User: What surface of the target does the binder cover?

Model: It covers a patch of loops and helices, rich in charged side chains, on a HAD-IIB family hydrolase from Paenibacillus.

User: The target sequence is: MNILYISDLDGTLLNEQMRLSEETIRTVNAWIGAGGSFSVATARAWDSAGRVLERLDLRLPVVLMNGVFVYDPVKREYLVSNLLDNETARDVIEGEERLGLRPFVYTVNERQQFKIYYKGIFNASEREYVTNRLKTGDERFRLVEKLDIPPDERVMEINVMGTEQELAATRELFGARLDLTCHFGPDIYAPGYCWLEINHARATKRDGVAQLKRLLQPDRIVCFGDNLNDLPMFEIADEKYAMGNAHPLLKEKATGVLATNAEHGVARYLQTIIPPAPRDKSCGTA

The starting 66-residue minibinder is: MTVLEEFDARKDEIKDAEGIVEFLKENRDELQKLSPEEKYEFRRKVFDNSDVDSEDLYRIFYYQVG

Modelled complex:
């Protein structure tokens, strides 16, 4: 039986310092080295995910940016890219601007270079976001007068920040579109503000894991998560484990509850199961 | 002594992820009682003082303080 194990990163595989513990590194690498299938599904882009995962011997494609990308870390190539077509991106940008909003437009080019186009800082949520990213050396930000996306770039996300009242019309307008996924939630660090993130309809953890299922053809999928944004991944998995630190509602949906991320819960789970026998490609028929 | 004053007094101990997590845990109740303006001021102090990647700092705050 070929079982694919998939873990979220933040709050799940990563400890409270946003790093892999030594126990997790040793256990997951031993699991992979024994021929076990293990991958991740994360909201992080590869620049961020790759940094925290650099000590894992990952062999399988990873789900990045909540399903915008499926990325092969061995071949260093993007196998699936759920990007907005130019007409759709233009419709969203123009629609939001007609409603008086000032979107942040996230792009990628053929050389895997990322940019974030924006028209300025006009509220506390935008200020927090831009200021903190620029201070730590984020070079993607491009201040522009017009959101005219260069023809060699594709849009992967369009984000607006405002009060719930300010975003209501945009949320209704684009929330009904079948070709889009809209993520709406409060900005924890700028109270009173919300983010509305618009992506390709298939940019979800569920669809990202479905792509891994198609590519790898596992007999079962087992996943690990900590928060409500892991519910889509829980929906597609055959077994689903909530971390000890997980949201109570996620725990209610789980097959079981593990130790916390600080206690290396995913690693401790893997230590309780027998790894598959390694495949020997040089083995001839007896 | 306020939590902001405590942070300023211990800045050199609170630059890396371990020190930041420890400080946030030790002061969680007081940090959660801060006004939105005070919370914003505190986050900026931590970001200005730290060598930790900004995405990791954002996540640390999210999981430790809310």
């Amino acid at each position: 039986m070929n079982i694919l194990y998939i873990s979220d990163l933040d709050g799940t595989l990563l400890n409270e310092q946003m790093r892999l513990s030594e126990e997790t590194i040793r256990t997951v690498n031993a699991w992979i080295g024994a021929g076990g299938s293990f991958s991740v599904a994360t909201a992080r882009a590869w620049d961020s995910a790759g940094r925290v995962l650099e000590r894992l011997d990952l062999r399988l494609p990873v789900v990045l940016m909540n399903g915008v990308f499926v990325y092969d870390p061995v071949k260093r190539e993007y196998l699936v890219s759920n990007l907005l077509d130019n007409e759709t991106a233009r419709d969203v940008i123009e629609g939001e601007e007609r409603l008086g909003l000032r979107p942040f437009v996230y792009t990628v080019n053929e050389r895997q270079q990322f940019k974030i186009y924006y028209k300025g800082i006009f509220n506390a949520s935008e200020r927090e976001y831009v200021t903190n990213r620029l201070k730590t050396g984020d070079e993607r930000f491009r201040l522009v007068e017009k959101l005219d996306i260069p023809p060699d770039e594709r849009v992967m996300e369009i984000n607006v920040m405002g009060t719930e009242q300010e975003l209501a019309a945009t949320r209704e307008l684009f929330g009904a579109r079948l070709d889009l996924t809209c993520h709406f939630g409060p900005d924890i660090y700028a109270p009173g503000y919300c983010w509305l993130e618009i992506n390709h309809a298939r940019a979800t953890k569920r669809d990202g894991v479905a792509q891994l299922k198609r590519l790898l053809q596992p007999d079962r999928i087992v996943c690990f998560g900590d928060n409500l944004n892991d519910l889509p991944m829980f929906e597609i998995a055959d077994e689903k484990y909530a971390m000890g630190n997980a949201h109570p509602l996620l725990k209610e949906k789980a097959t079981g509850v593990l130790a916390t991320n600080a206690e290396h819960g995913v690693a401790r789970y893997l230590q309780t199961i027998i790894p598959p026998a390694p495949r020997d490609k040089s083995c001839g028929t007896a | 002594m306020t939590v902001l004053e405590e942070f300023d007094a211990r800045k050199d101990e609170i630059k890396d992820a371990e020190g930041i997590v420890e400080f946030l845990k030790e002061n969680r109740d007081e940090l959660q009682k801060l006004s939105p303006e005070e919370k914003y001021e505190f986050r900026r102090k931590v970001f200005d003082n730290s060598d930790v990647d900004s995405e990791d700092l954002y996540r640390i705050f999210y999981y430790q303080v809310g």

How do they meet?

Model: Binder helix 2 lies against target E16, Q17 and R19, helix 3 runs past E128 and K135, and helix 4 spans D10, M18, R44 and Y189. All structures and outcomes here are computed predictions about the interface, not measurements.

User: What does the replacement Y40W do in helix 3?

Model: It comes out ahead in the prediction and becomes the parent, the design to beat. Tyrosine rests against target E128. Tryptophan keeps that contact, adds a hydrogen bond to E128 and reaches P191, suggesting that its larger ring and NH suit this spot.

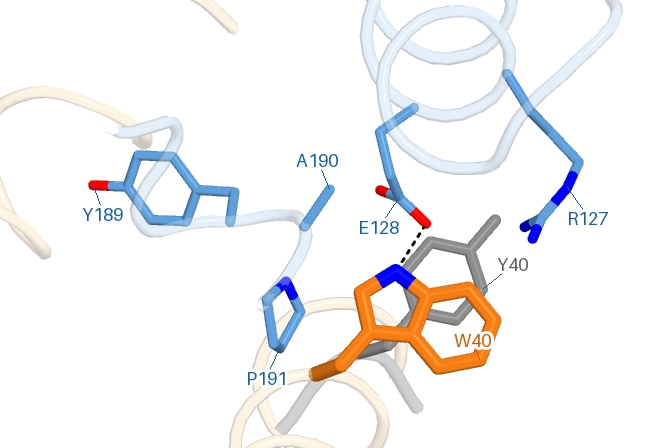
Y40W near target E128 and P191, with the old side chain gray, the new one orange and target residues blue. These views use one predicted model apiece and draw its polar contacts as dashes; the text goes by what most predictions agree on, which may be fewer bonds.

User: And E55D, in helix 4?

Model: The calculation disfavors it. Glutamate hydrogen-bonds to target S48, while aspartate, one carbon shorter, only grazes it in this parent.

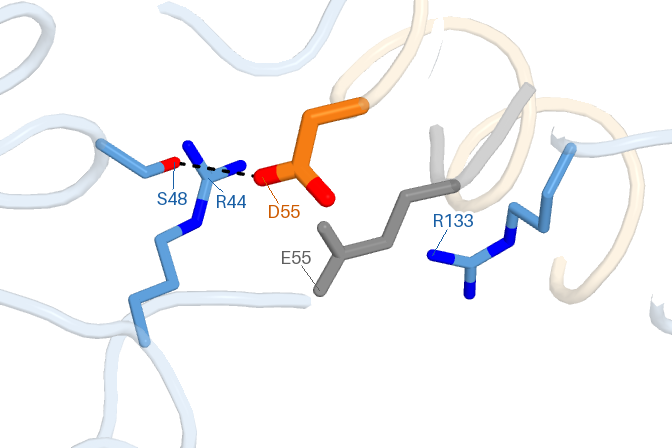
E55D with target R44, S48 and R133.

User: What about Y62F, further along that helix?

Model: It is expected to hurt. Tyrosine lies against target I188 and hydrogen-bonds to N227. Phenylalanine only brushes Y189 and N227, so the hydroxyl probably anchors the ring.

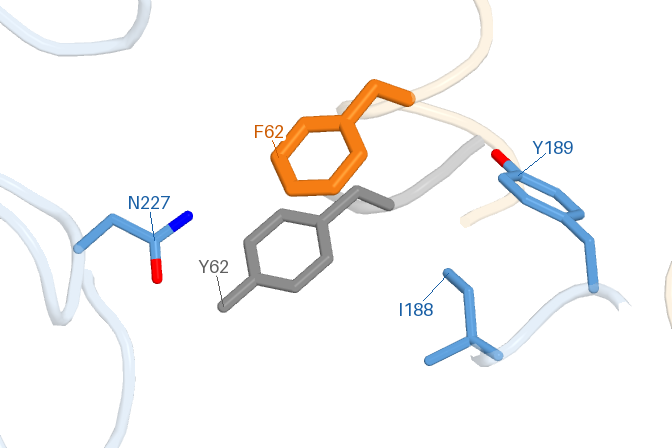
Y62F with target I188, Y189 and N227.

User: How does E18K+I60E fare, in helices 2 and 4?

Model: It is far inferior by the score, and no reliable pose emerges. In the parent, E18 pairs with target R19, and I60 sits against target Q17 and M18. Facing arginine with lysine or burying a carboxylate could each be costly.

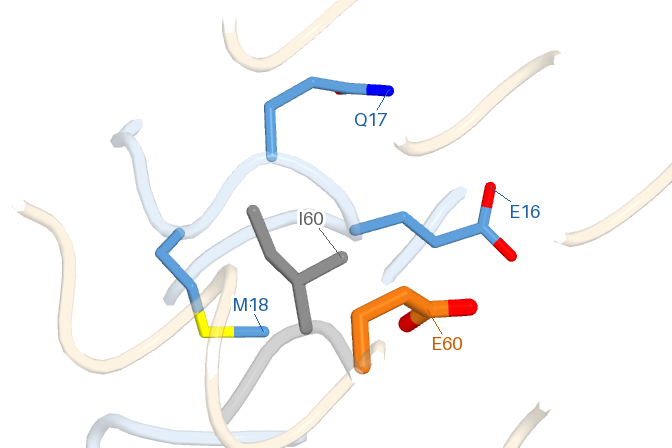
I60E overlaid on the parent's pose, with target E16, Q17 and M18.

User: What happens with R59Q in helix 4?

Model: It is computed to be favorable and joins Y40W in the parent. Arginine forms a salt bridge with target D10 but sits near the positive R44. Glutamine still lies against D10 and M18, so relief from repulsion plausibly outweighs the lost bridge.

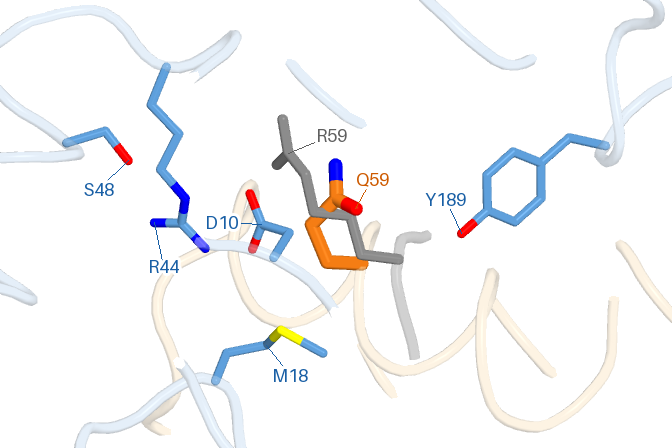
R59Q with target D10, M18 and R44.

User: What about E55D+Y58F, both in helix 4?

Model: The pair scores about level, so the parent stays. This time D55 keeps the bond to target S48 and gains a salt bridge with R133, so aspartate's reach seems to depend on context. F58 trades tyrosine's contacts with target Y189 for N132 and R133.

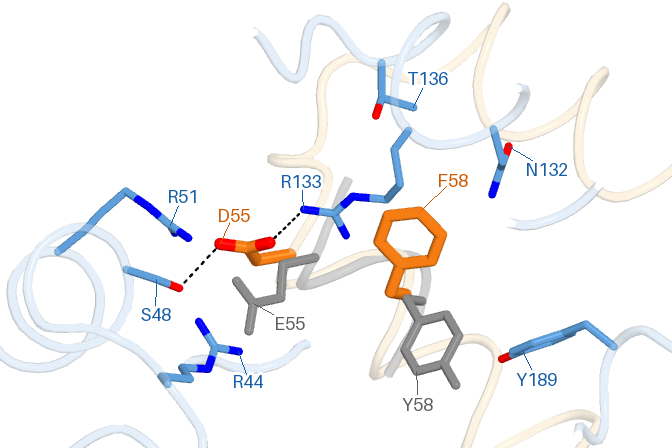
E55D+Y58F with target S48, N132, R133 and Y189.

User: And E18M+K25R, in helix 2?

Model: They come out far behind in the prediction. R25 preserves the salt bridge to target E16, but methionine loses the one to R19 and scarcely meets Q17. Several contacts elsewhere vanish too. The missing acid is a likely cause, though this round does not isolate it.

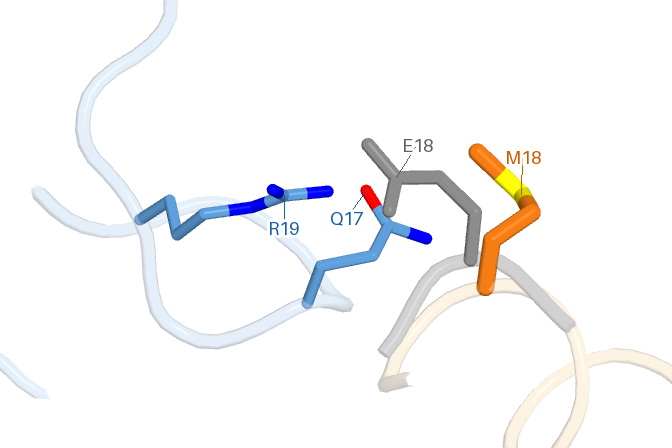
E18M with target Q17 and R19.

User: What does Y58F do alone?

Model: It is computed to be roughly neutral and is not kept. The ring loses the backbone hydrogen bond to target Y189 and most of its packing there, while binder E55 switches from target S48 to R133. The hydroxyl appears dispensable.

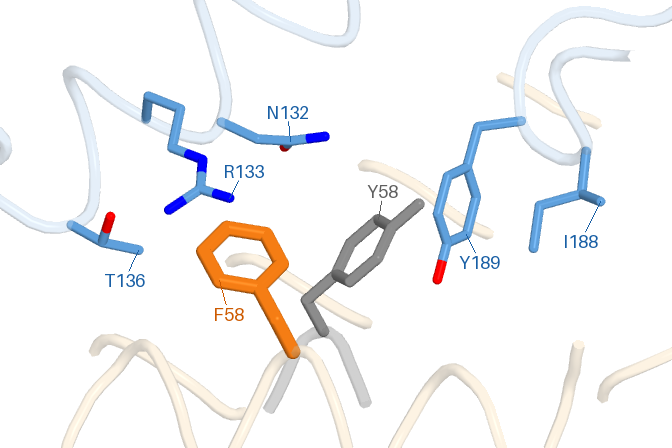
Y58F with target R133 and Y189.

User: How about R43A in helix 3?

Model: The score hardly moves, leaving the parent in place. Alanine touches target Y189 as arginine does, and binder W40 and F47 gain packing while S54 loses target T136. The long, charged side chain seems unnecessary.

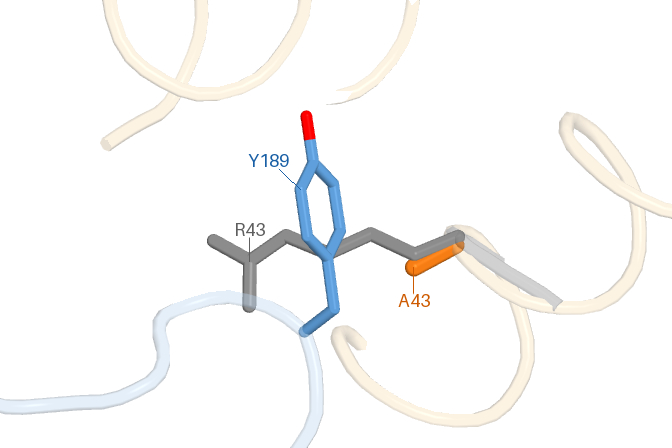
R43A with target Y189, the old binder overlaid on the new pose.

User: And W40L+S54Y, in helices 3 and 4?

Model: The prediction is about a tie, so neither carries forward. Leucine touches target E128 without tryptophan's hydrogen bond. Tyrosine gives up serine's bond to target T136 but lies against N132, R133 and Y189. Gains and losses may cancel.

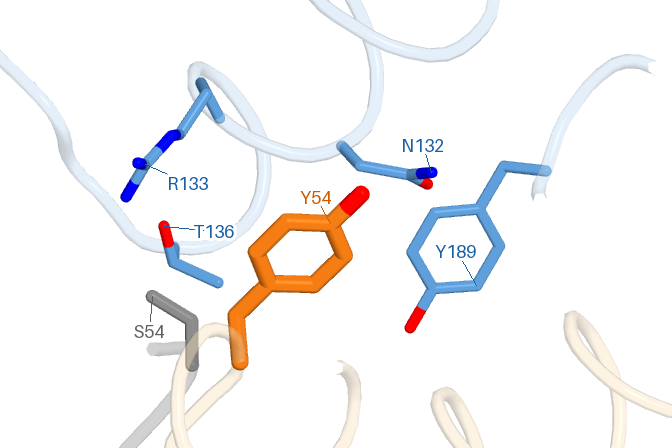
S54Y with target N132, R133, T136 and Y189.

User: What follows from E55M+Y63F in helix 4?

Model: The calculation strongly disfavors it. Methionine loses the bond to target S48. Phenylalanine retains tyrosine's packing against target D10, G11, M18 and D226, but cannot hydrogen-bond to D226 or the D10 backbone. The lost polar contacts probably matter, though each replacement's share is unknown.

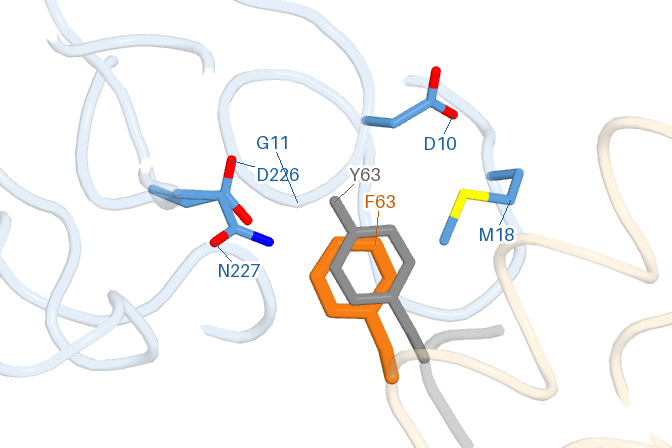
Y63F with target D10, G11, M18 and D226.

User: What about R43V?

Model: It is expected to make little difference and is dropped. Valine, like arginine and alanine, contacts target Y189, which apparently accepts neighbors of several sizes here.

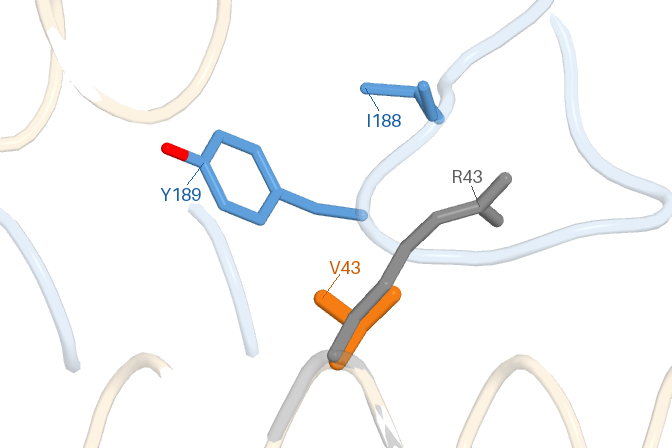
R43V with target I188 and Y189, the old binder overlaid on the new pose.

User: And K25N in helix 2?

Model: It is computed to be unfavorable. Lysine forms a salt bridge with target E16, which the shorter, neutral asparagine hardly reaches. Length and positive charge both seem useful.

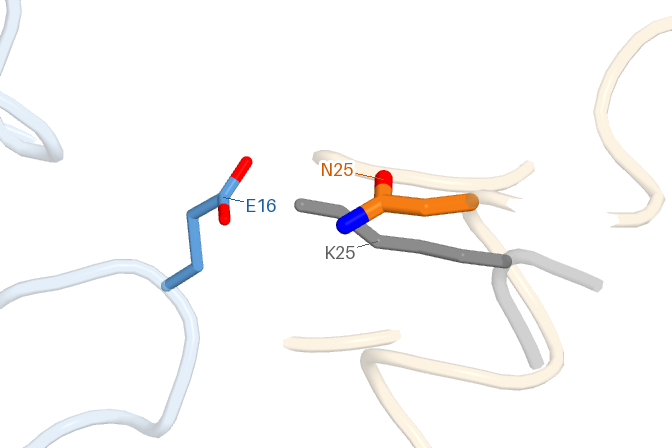
K25N with target E16.

User: How does W40F+I60M compare?

Model: It comes out about even, and the parent stands. Phenylalanine touches target E128 without the hydrogen bond, and methionine covers target Q17 and M18 as isoleucine does. Tryptophan's bond therefore seems optional, leaving its edge over tyrosine only partly explained.

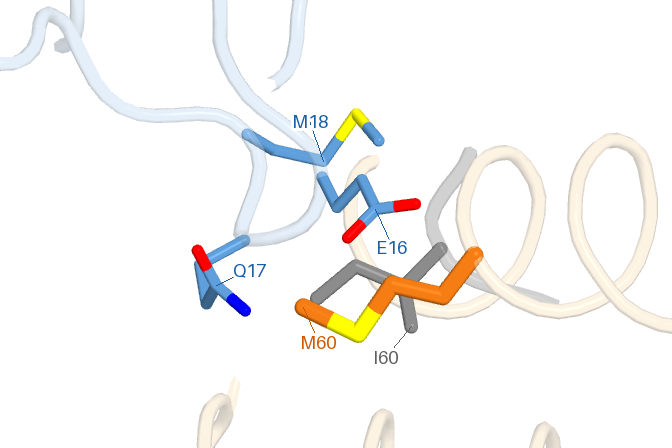
I60M with target E16, Q17 and M18.

User: What about S54H+I60L in helix 4?

Model: The pair is far inferior by the score. Histidine loses serine's bond to target T136, and leucine makes only glancing contact with E16 and M18, where isoleucine nestles against Q17 and M18. Binder E55, Y62 and Q64 also lose contacts, suggesting that the helix sits less well.

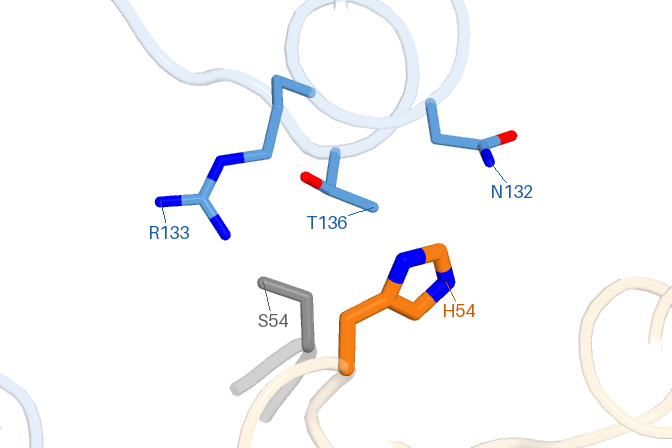
S54H with target N132, R133 and T136.

User: And E18D+F47M, in helices 2 and 3?

Model: The calculation favors it, and both enter the parent. Aspartate keeps the salt bridge to target R19, though it loses Q17. F47 has no stable contact in the preceding parent, whereas M47 lies against target N132 and Y189 and makes a backbone hydrogen bond with K135. Methionine's flexibility may help, but neither replacement is tried alone.

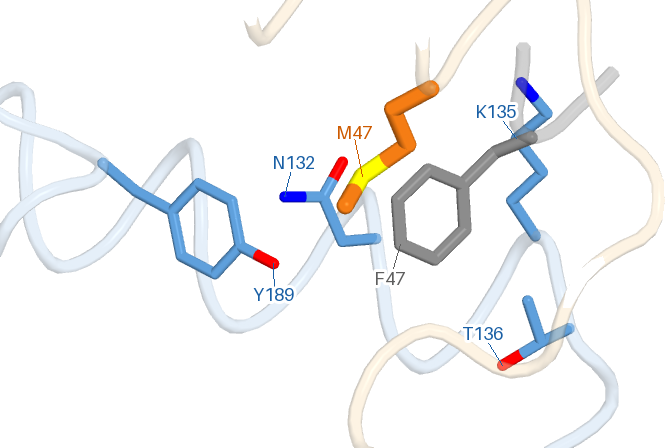
F47M with target N132, K135, T136 and Y189.

User: Which design is best overall?

Model: E18D+Y40W+F47M+R59Q, which comes out far ahead of the start, with a confidently predicted interface.

Its sequence is: MTVLEEFDARKDEIKDADGIVEFLKENRDELQKLSPEEKWEFRRKVMDNSDVDSEDLYQIFYYQVG

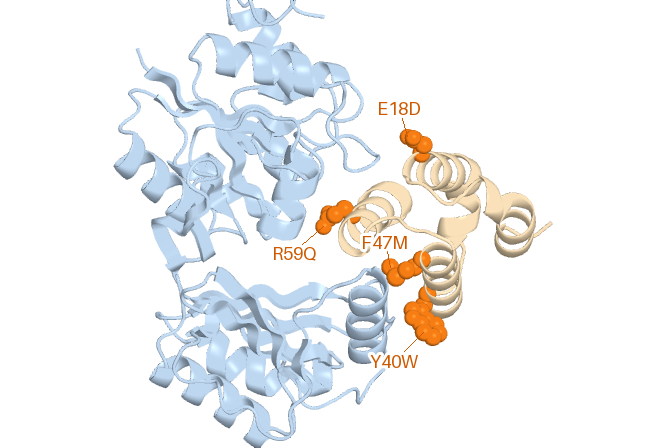
The final complex, target pale blue and binder pale orange, with side chains that differ from the start as orange spheres.

User: What does this target want from a binder?

Model: The predictions favor complementary charges: an acid at binder 18 for target R19 and a long, positive side chain at 25 for E16. Binder D48, D53 and D56 pair with target K135, R51 and R44, though they are never varied.

In helix 4, they favor neutral glutamine at 59 near target R44, and tyrosine at 62 for N227. The best design also keeps Y63 bonded to target D10 and D226, an acid at 55 for S48, and isoleucine at 60 against M18, where methionine appears tolerable. In helix 3, tryptophan beats tyrosine at 40 beside target E128, and methionine fits at 47 against N132 and Y189. Binder positions 43 and 58 tolerate the replacements tried.

The calculation argues against arginine at 59, asparagine at 25 and phenylalanine at 62. Losing the acid at 18 or 55, the hydroxyl at 63, or placing histidine at 54 or glutamate or leucine at 60 also looks risky, although that evidence comes only from paired replacements.